The starting design was a nanobody that sat against a largely helical surface of its target, a response regulator transcription factor from an unclassified Dyadobacter. The target sequence may represent only one domain of that protein. All structures and outcomes described here came from computation, and none was measured.

Target sequence: MFTKREHEVLMLIGKGYNSAVIAEKLFISLETIRKHRANINKKLRQLGAEDVKLNVFAIRYANLNRSTT

Starting nanobody: QVQLVESGGGLVQAGGSLRLSCAASGRPVVIFNMGWFRQAQGKEREFVATIFFIIRKTYYTNSVKGRFTISRDDATNTVYLQMNSLKPEDTAIYYCAAANRLNIKRYYSEEFYAYWGQGTQVTVSS

The predicted pose of the binder on its target:
Amino acid sequence: MFTKREHEVLMLIGKGYNSAVIAEKLFISLETIRKHRANINKKLRQLGAEDVKLNVFAIRYANLNRSTT
Amino acid sequence: QVQLVESGGGLVQAGGSLRLSCAASGRPVVIFNMGWFRQAQGKEREFVATIFFIIRKTYYTNSVKGRFTISRDDATNTVYLQMNSLKPEDTAIYYCAAANRLNIKRYYSEEFYAYWGQGTQVTVSS
């Protein structure tokens, strides 16, 4: 589904952090975050979910995943 | 330990309406979509309808489009199937099903769904 890194990026986007802050929190480059975001968007297209913007998807994804601990 | 409980089935005259409910209970696992399958006597179980929670899209098998509406109550984790203009051909056991993985391309396949209810009988008399 999503890789572990993609999951972490989605959760942080869903909490409202921008890419620069996400890169800092995950100890990776801004270029690496752009690659993760591109890969996430590609998966959303493959899943038929491209008409939901990534930020909206991430908010809803984070809300669903908060209930799994 | 997700448990799905259906309700709302019964006997109704052709042209009538019923509303099925499916409530998820137990310790929640992430559920990405919930839907309904049905099995008429002597036939294989078939997909009826599903609702995806994140993308907020609904899908229906062709024979029920315009007559059945699937909906979700976000607050209660309950999914409903409003069945209008019922026909004798809609007679079946209706099963609620839930998927713990996201794949929009496989919503019609039984093997995709991890959790199932016990089923509720819907009988439409002519």

Residues are numbered sequentially along each chain, without an antibody numbering scheme. All three binding loops reached the target. In CDR1, Val30 lay against target Leu64 and Asn65. In CDR2, Ile54 nestled among target Phe57, Arg60, Tyr61 and Leu64 and made a backbone hydrogen bond to Arg60, while Ile55 covered target Ala49 and Val52. Binder Arg56 rested against target Arg60 despite their shared positive charge, and binder Lys57 formed a salt bridge with target Asp51. In CDR3, Leu102 met target Leu47 and Phe57, and Ile104 lay along target Leu47, Gly48 and Ala49.

Each step changed the best design so far, called the reference, and was judged against it.

Step 1, I55R+R56A+L102G, was predicted to impair binding. The variant could not be placed on the target with confidence, so its contacts were unknown. A charged arginine had replaced the isoleucine over target Ala49 and Val52, alanine had removed most of the side chain beside target Arg60, and glycine left nothing to meet target Leu47 and Phe57. Any of these could have been costly, and the starting design remained the reference.

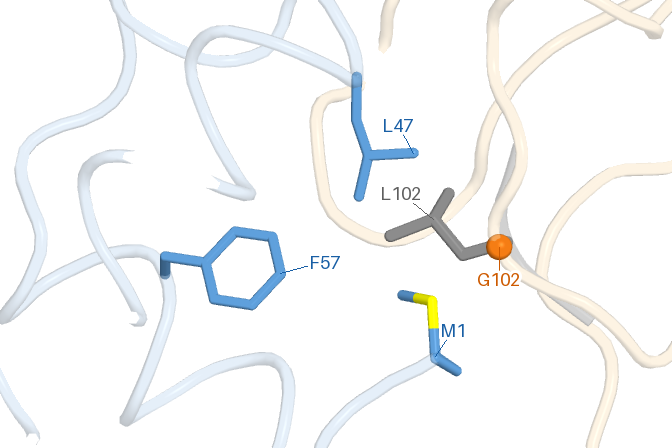
L102G near target Met1, Leu47 and Phe57, with the variant laid onto the earlier pose; in close-ups the old side chain is gray, the new one orange and the target's residues blue. Dashes in these pictures mark polar contacts in a single prediction; the text goes by what most predictions agree on, which may be fewer bonds.

In step 2, I31L left predicted binding about the same. Binder Ile31 in CDR1 only grazed target Leu64, and leucine did likewise. Exchanging nonpolar isomers at the edge of the interface apparently mattered little, and the reference kept isoleucine.

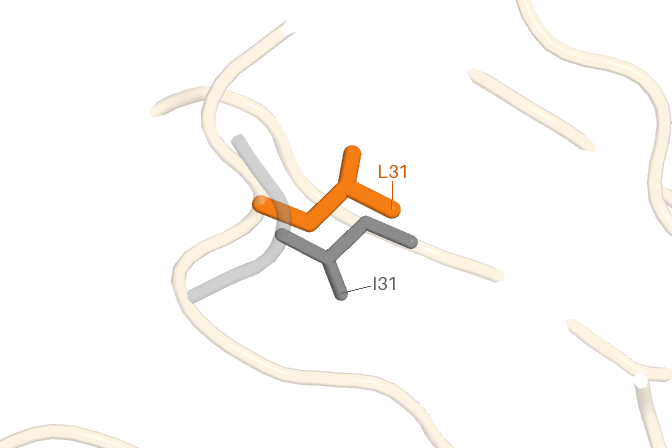
I31L, with no target residue close enough to be drawn.

Step 3, R56F+K57H, gave a poorer predicted binder and was set aside. No reliable binding arrangement emerged. Phenylalanine removed the like-charge pairing of binder Arg56 with target Arg60, which might have seemed helpful, but arginines can stack against each other despite their charge. Histidine, shorter than lysine and mostly neutral, was also unlikely to preserve the salt bridge with target Asp51. The two effects could not be separated.

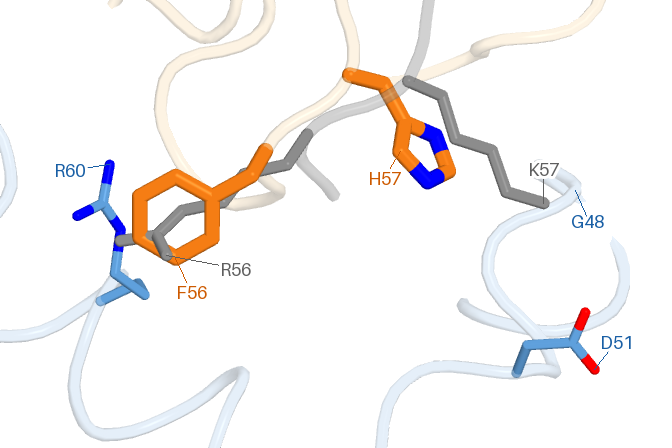
R56F and K57H with target Gly48, Asp51 and Arg60.

With V30L+K105H in step 4, the modelled interface improved. Binder Leu30 kept valine's contacts with target Leu64 and Asn65 and also reached Tyr61. In CDR3, Lys105 had just brushed target Gln46, whereas histidine lightly touched Gln46, Leu47 and Gly48. Slightly wider coverage at either site could explain the gain, and the pair entered the reference together.

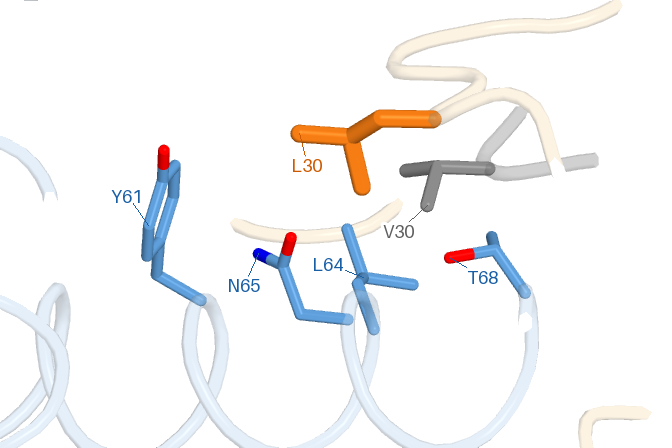
V30L with target Tyr61, Leu64, Asn65 and Thr68.

The modelled interaction got weaker in step 5, I54A+I55L. Binder Ala54 retained the backbone hydrogen bond to target Arg60 and contact with Phe57 and Arg60, but no longer reached Tyr61 or Leu64. Binder Leu55 left target Ala49 and Val52 for Phe57. CDR1 contacts shifted too: Phe32 gained target Leu64, while Pro28 lost target Thr68 and Leu30 lost target Asn65. CDR2 seemed to fill its nonpolar site less well, and neither change was kept.

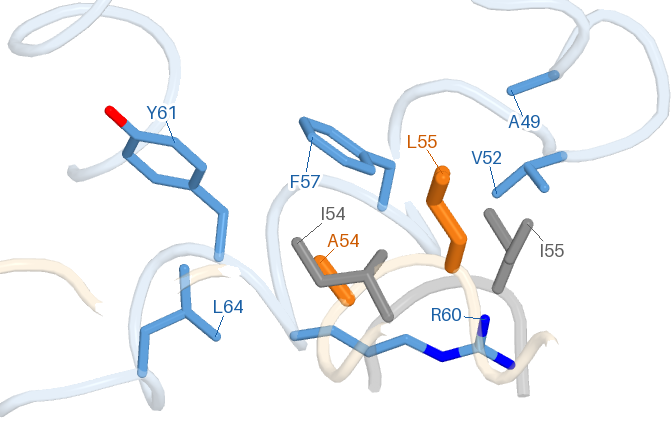
I54A and I55L with target Ala49, Val52, Phe57, Arg60, Tyr61 and Leu64.

Step 6, F32Y, made no appreciable difference to predicted binding. Binder Phe32 had touched target Met1 and Tyr61, and tyrosine kept only Met1. This CDR1 position appeared to tolerate a hydroxyl on its ring without profiting from it, so the reference stood.

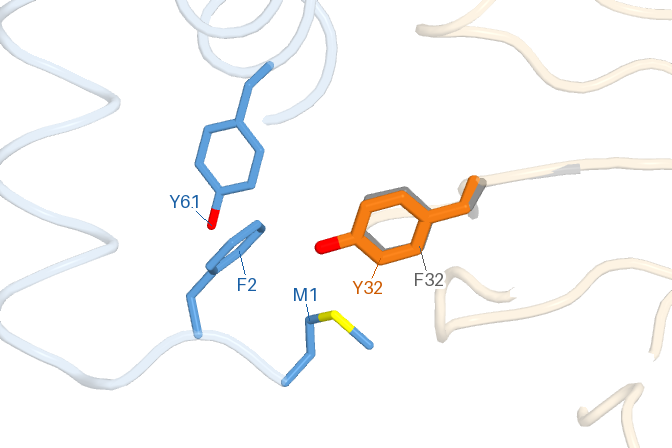
F32Y with target Met1, Phe2 and Tyr61.

In step 7, L30V+R56L, the modelled interface deteriorated, and the reference was retained. The variant's position on the target was uncertain. Binder Leu30 had touched target Tyr61, Leu64 and Asn65, but valine had already been compatible with a defined interface in the starting design. Suspicion therefore fell more on the loss of binder Arg56, whose contact with target Arg60 a leucine might not reproduce, although that change was not isolated.

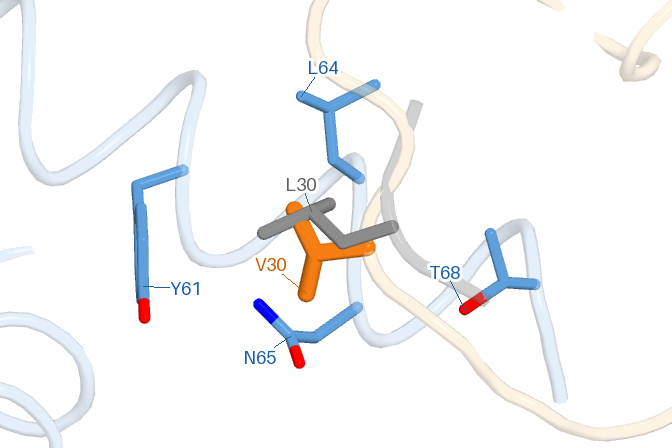
L30V with target Tyr61, Leu64, Asn65 and Thr68.

Step 8, F53L+I104S, produced a far poorer predicted binder and was discarded. It too lacked a trustworthy placement. In the reference, binder Phe53 lay against target Leu64, while binder Ile104 covered target Gly48 and shared a backbone-to-backbone hydrogen bond with Leu47. Serine has the same backbone groups, but a small polar side chain may shield such a bond poorly. Losing the aromatic ring in CDR2 could equally have contributed.

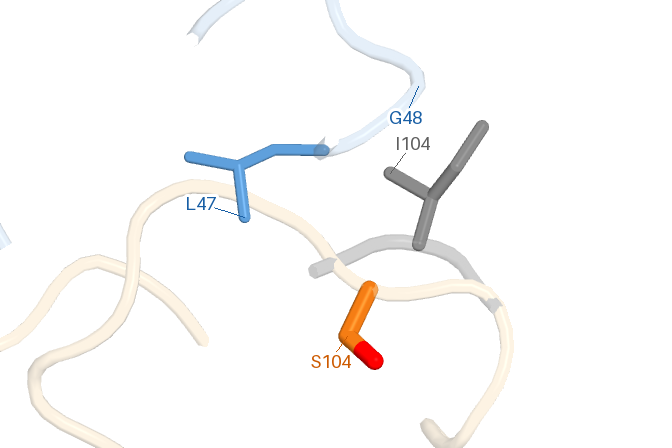
I104S near target Leu47 and Gly48, with the variant laid onto the earlier pose.

L30Y+I55V+R56V, in step 9, was predicted to impair binding severely. With no dependable model of the complex, only the former contacts offered clues. Tyrosine brought a bulky ring to the site by target Tyr61, Leu64 and Asn65, and the valines shortened the side chains facing target Ala49, Val52 and Arg60. Once more a variant without binder Arg56 had fared badly, and once more other changes clouded the cause. The reference did not move.

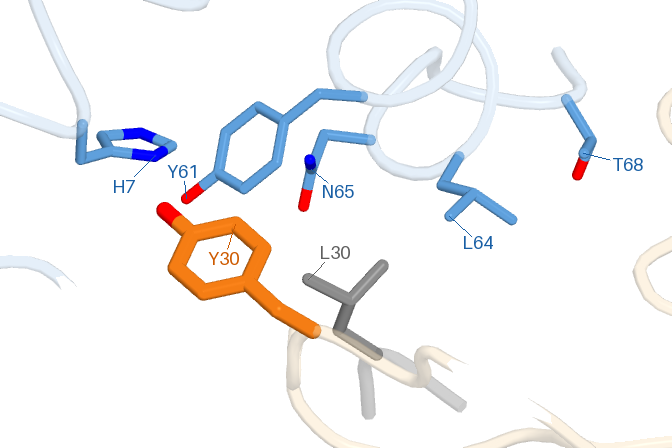
L30Y with target His7, Tyr61, Leu64, Asn65 and Thr68.

In step 10, F32Y+I104L, the modelled interaction got stronger. Binder Tyr32 touched target Tyr61 but not Met1. Binder Leu104 preserved both the backbone hydrogen bond with target Leu47 and the contact with Gly48. Elsewhere, binder Lys57 settled against target Asp51 and binder His105 against target Leu47. Since F32Y alone had been neutral on the same reference, I104L was the likely source of the gain, by itself or together with tyrosine. Its different branching perhaps let CDR3 sit closer, and both changes were carried forward.

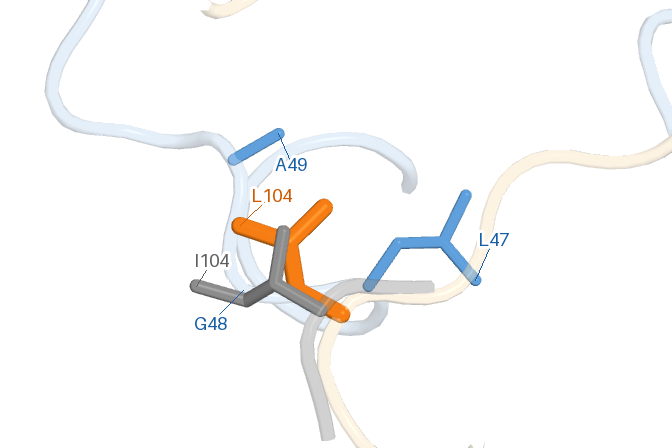
I104L with target Leu47, Gly48 and Ala49.

The modelled interface deteriorated sharply with I54V in step 11. Binder Val54 kept the backbone hydrogen bond to target Arg60 and its contacts with Phe57, Arg60 and Leu64, but fell short of Tyr61. Binder Lys57 also lost its packing against target Asp51, and binder Leu102 lost target Met1. Valine is just one carbon smaller than isoleucine, so this single change suggested that filling the site out to target Tyr61 helped to seat the whole nanobody. Alanine had missed the same residue. Ile54 stayed.

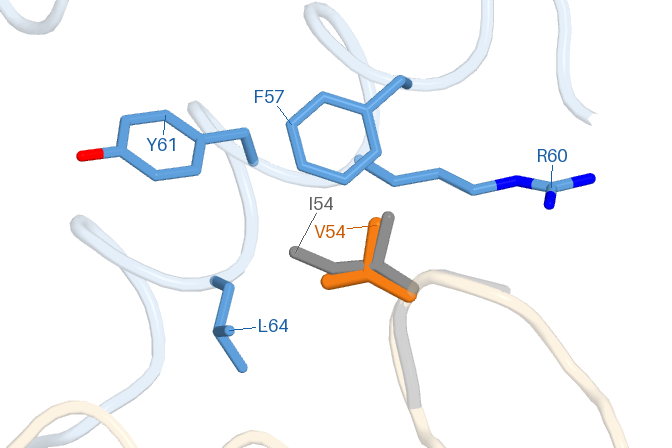
I54V with target Phe57, Arg60, Tyr61 and Leu64.

Step 12, I55T, yielded a better predicted binder and became the reference. Binder Thr55 touched target Ala49 and Val52 just as isoleucine had. In CDR1, Tyr32 gained target Met1 and Leu30 lost target Tyr61. These contacts did not clearly explain the gain. Threonine keeps isoleucine's branching near the backbone while being smaller and more polar, which may have suited a target loop that also carries Glu50 and Asp51.

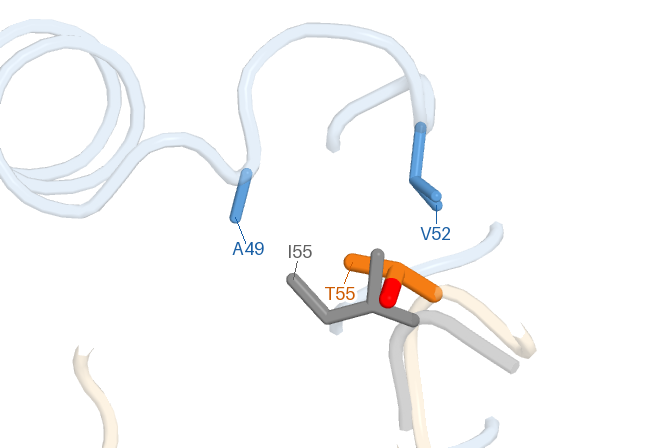
I55T with target Ala49 and Val52.

In step 13, I31K, the modelled interaction got much weaker, and the change was dropped. The nanobody could no longer be positioned with confidence, a result that the faint contact of binder Ile31 with target Leu64 did not explain. Because leucine had been tolerated here, one inference was that CDR1 needed a nonpolar residue to hold its shape. Another was that a charge was unwelcome so near the target's leucine.

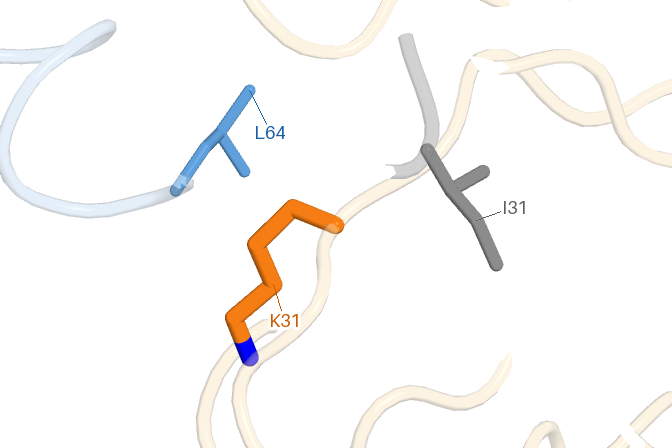
I31K near target Leu64, with the variant laid onto the earlier pose.

P28Y+L102F made a much poorer predicted binder in step 14. Binder Pro28 had skimmed target Thr68 and Thr69, and tyrosine found no lasting partner. Binder Phe102 kept target Leu47 and Phe57 but traded Met1 for Ala49. Binder Leu104 also gained target Ala49, while binder Thr55 lost it. The larger ring may have crowded CDR2 away from that residue, though replacing a rigid proline could also have altered CDR1. Neither change was adopted.

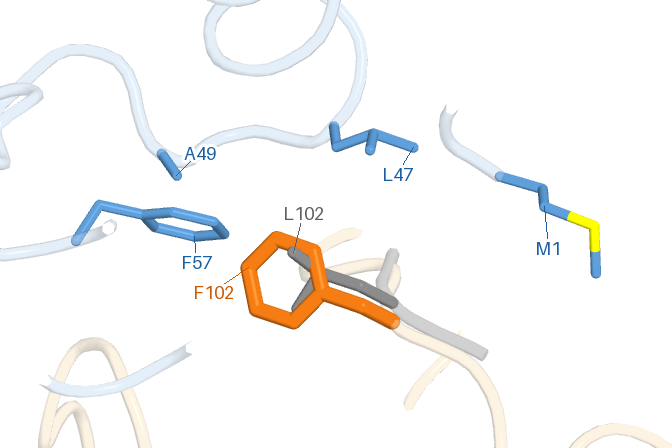
L102F with target Met1, Leu47, Ala49 and Phe57.

Step 15, P28M+L30V+H105R, was predicted to improve binding, and all three changes joined the reference. Binder Met28 made no consistent target contact, and binder Val30 touched target Leu64 and Asn65 as leucine had. Binder His105 had been hydrogen bonded to the backbone of target Gln46 and Gly48. Arginine bonded instead to the backbone of Arg45 and Gln46, keeping contact with Gly48 but giving up Leu47. Binder Tyr32 gained target Leu64, and binder Leu104 gained target Ala49.

Backbone carbonyls at the end of a helix are good partners for arginine, which made H105R a plausible contributor, although it was not tested alone. The result also showed that neither Pro28 nor Leu30 was indispensable to the binder, adding to the suspicion of L102F in step 14 and R56L in step 7.

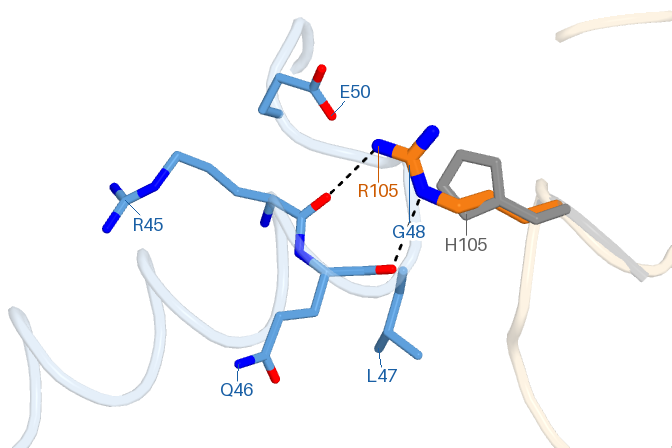
H105R with target Arg45, Gln46, Leu47, Gly48 and Glu50.

With N100D in step 16, the modelled interaction was essentially unchanged. Neither asparagine nor aspartate at this CDR3 position held a contact with the target, so the new negative charge presumably had little to act on. The reference kept Asn100.

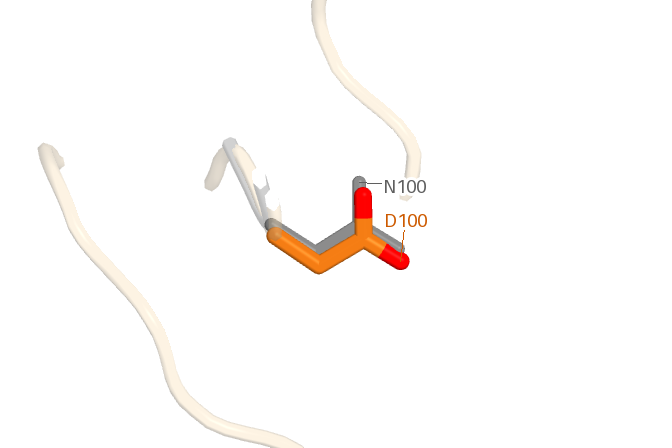
N100D, with no target residue close enough to be drawn.

Step 17, S109R+E110P, was predicted to impair binding and was not kept. These CDR3 positions had no persistent target contact before or after, so direct contacts offered no explanation. Proline might have distorted the loop, or the shift toward positive charge might have been unfavorable beside a target with many basic residues.

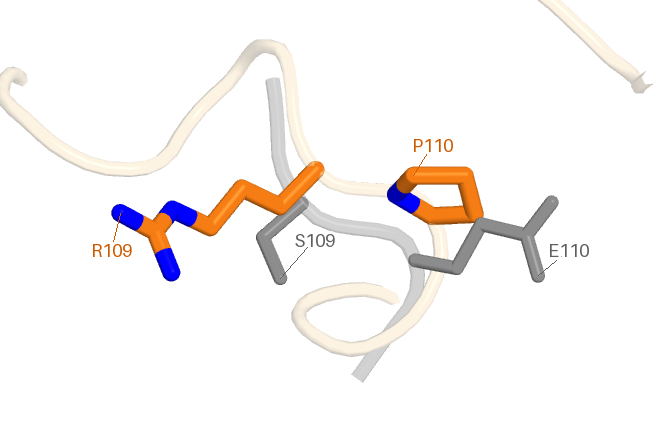
S109R and E110P, with no target residue close enough to be drawn.

The best design overall was the reference from step 15, a far better predicted binder than the start, with a confidently modelled interface. Its net changes were P28M+F32Y+I55T+I104L+K105R, position 30 having returned to valine.

Final nanobody: QVQLVESGGGLVQAGGSLRLSCAASGRMVVIYNMGWFRQAQGKEREFVATIFFITRKTYYTNSVKGRFTISRDDATNTVYLQMNSLKPEDTAIYYCAAANRLNLRRYYSEEFYAYWGQGTQVTVSS

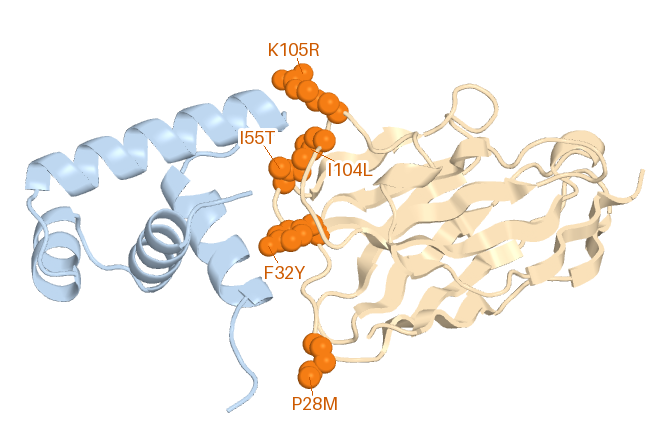
The whole final complex, with the target pale blue, the binder pale orange and the side chains that differ from the start as orange spheres.

The predictions favored a binder that covered the target's helical patch of Phe57, Arg60, Tyr61 and Leu64 with well-fitted nonpolar side chains. The clearest preference was for isoleucine at binder position 54. Around it, the favored design had valine at 30, where leucine also served, and aromatic rings at 32 and 53, with a nonpolar residue at 31. Along the target stretch from Arg45 to Val52, the predictions favored threonine at binder position 55 and leucine at 104, whose backbone bonded to target Leu47. Less directly, they supported leucine at 102, arginine at 105 to bond with the target backbone, and lysine at 57 to pair with target Asp51.

They argued against shortening binder Ile54 or putting lysine at 31. From combined changes only, they also cautioned against glycine or phenylalanine at 102, serine at 104 alongside leucine at 53, and arginine at 109 with proline at 110. Finally, they favored keeping binder Arg56 despite its like-charged neighbor on the target: it was never changed alone, but every variant without it was a poorer predicted binder.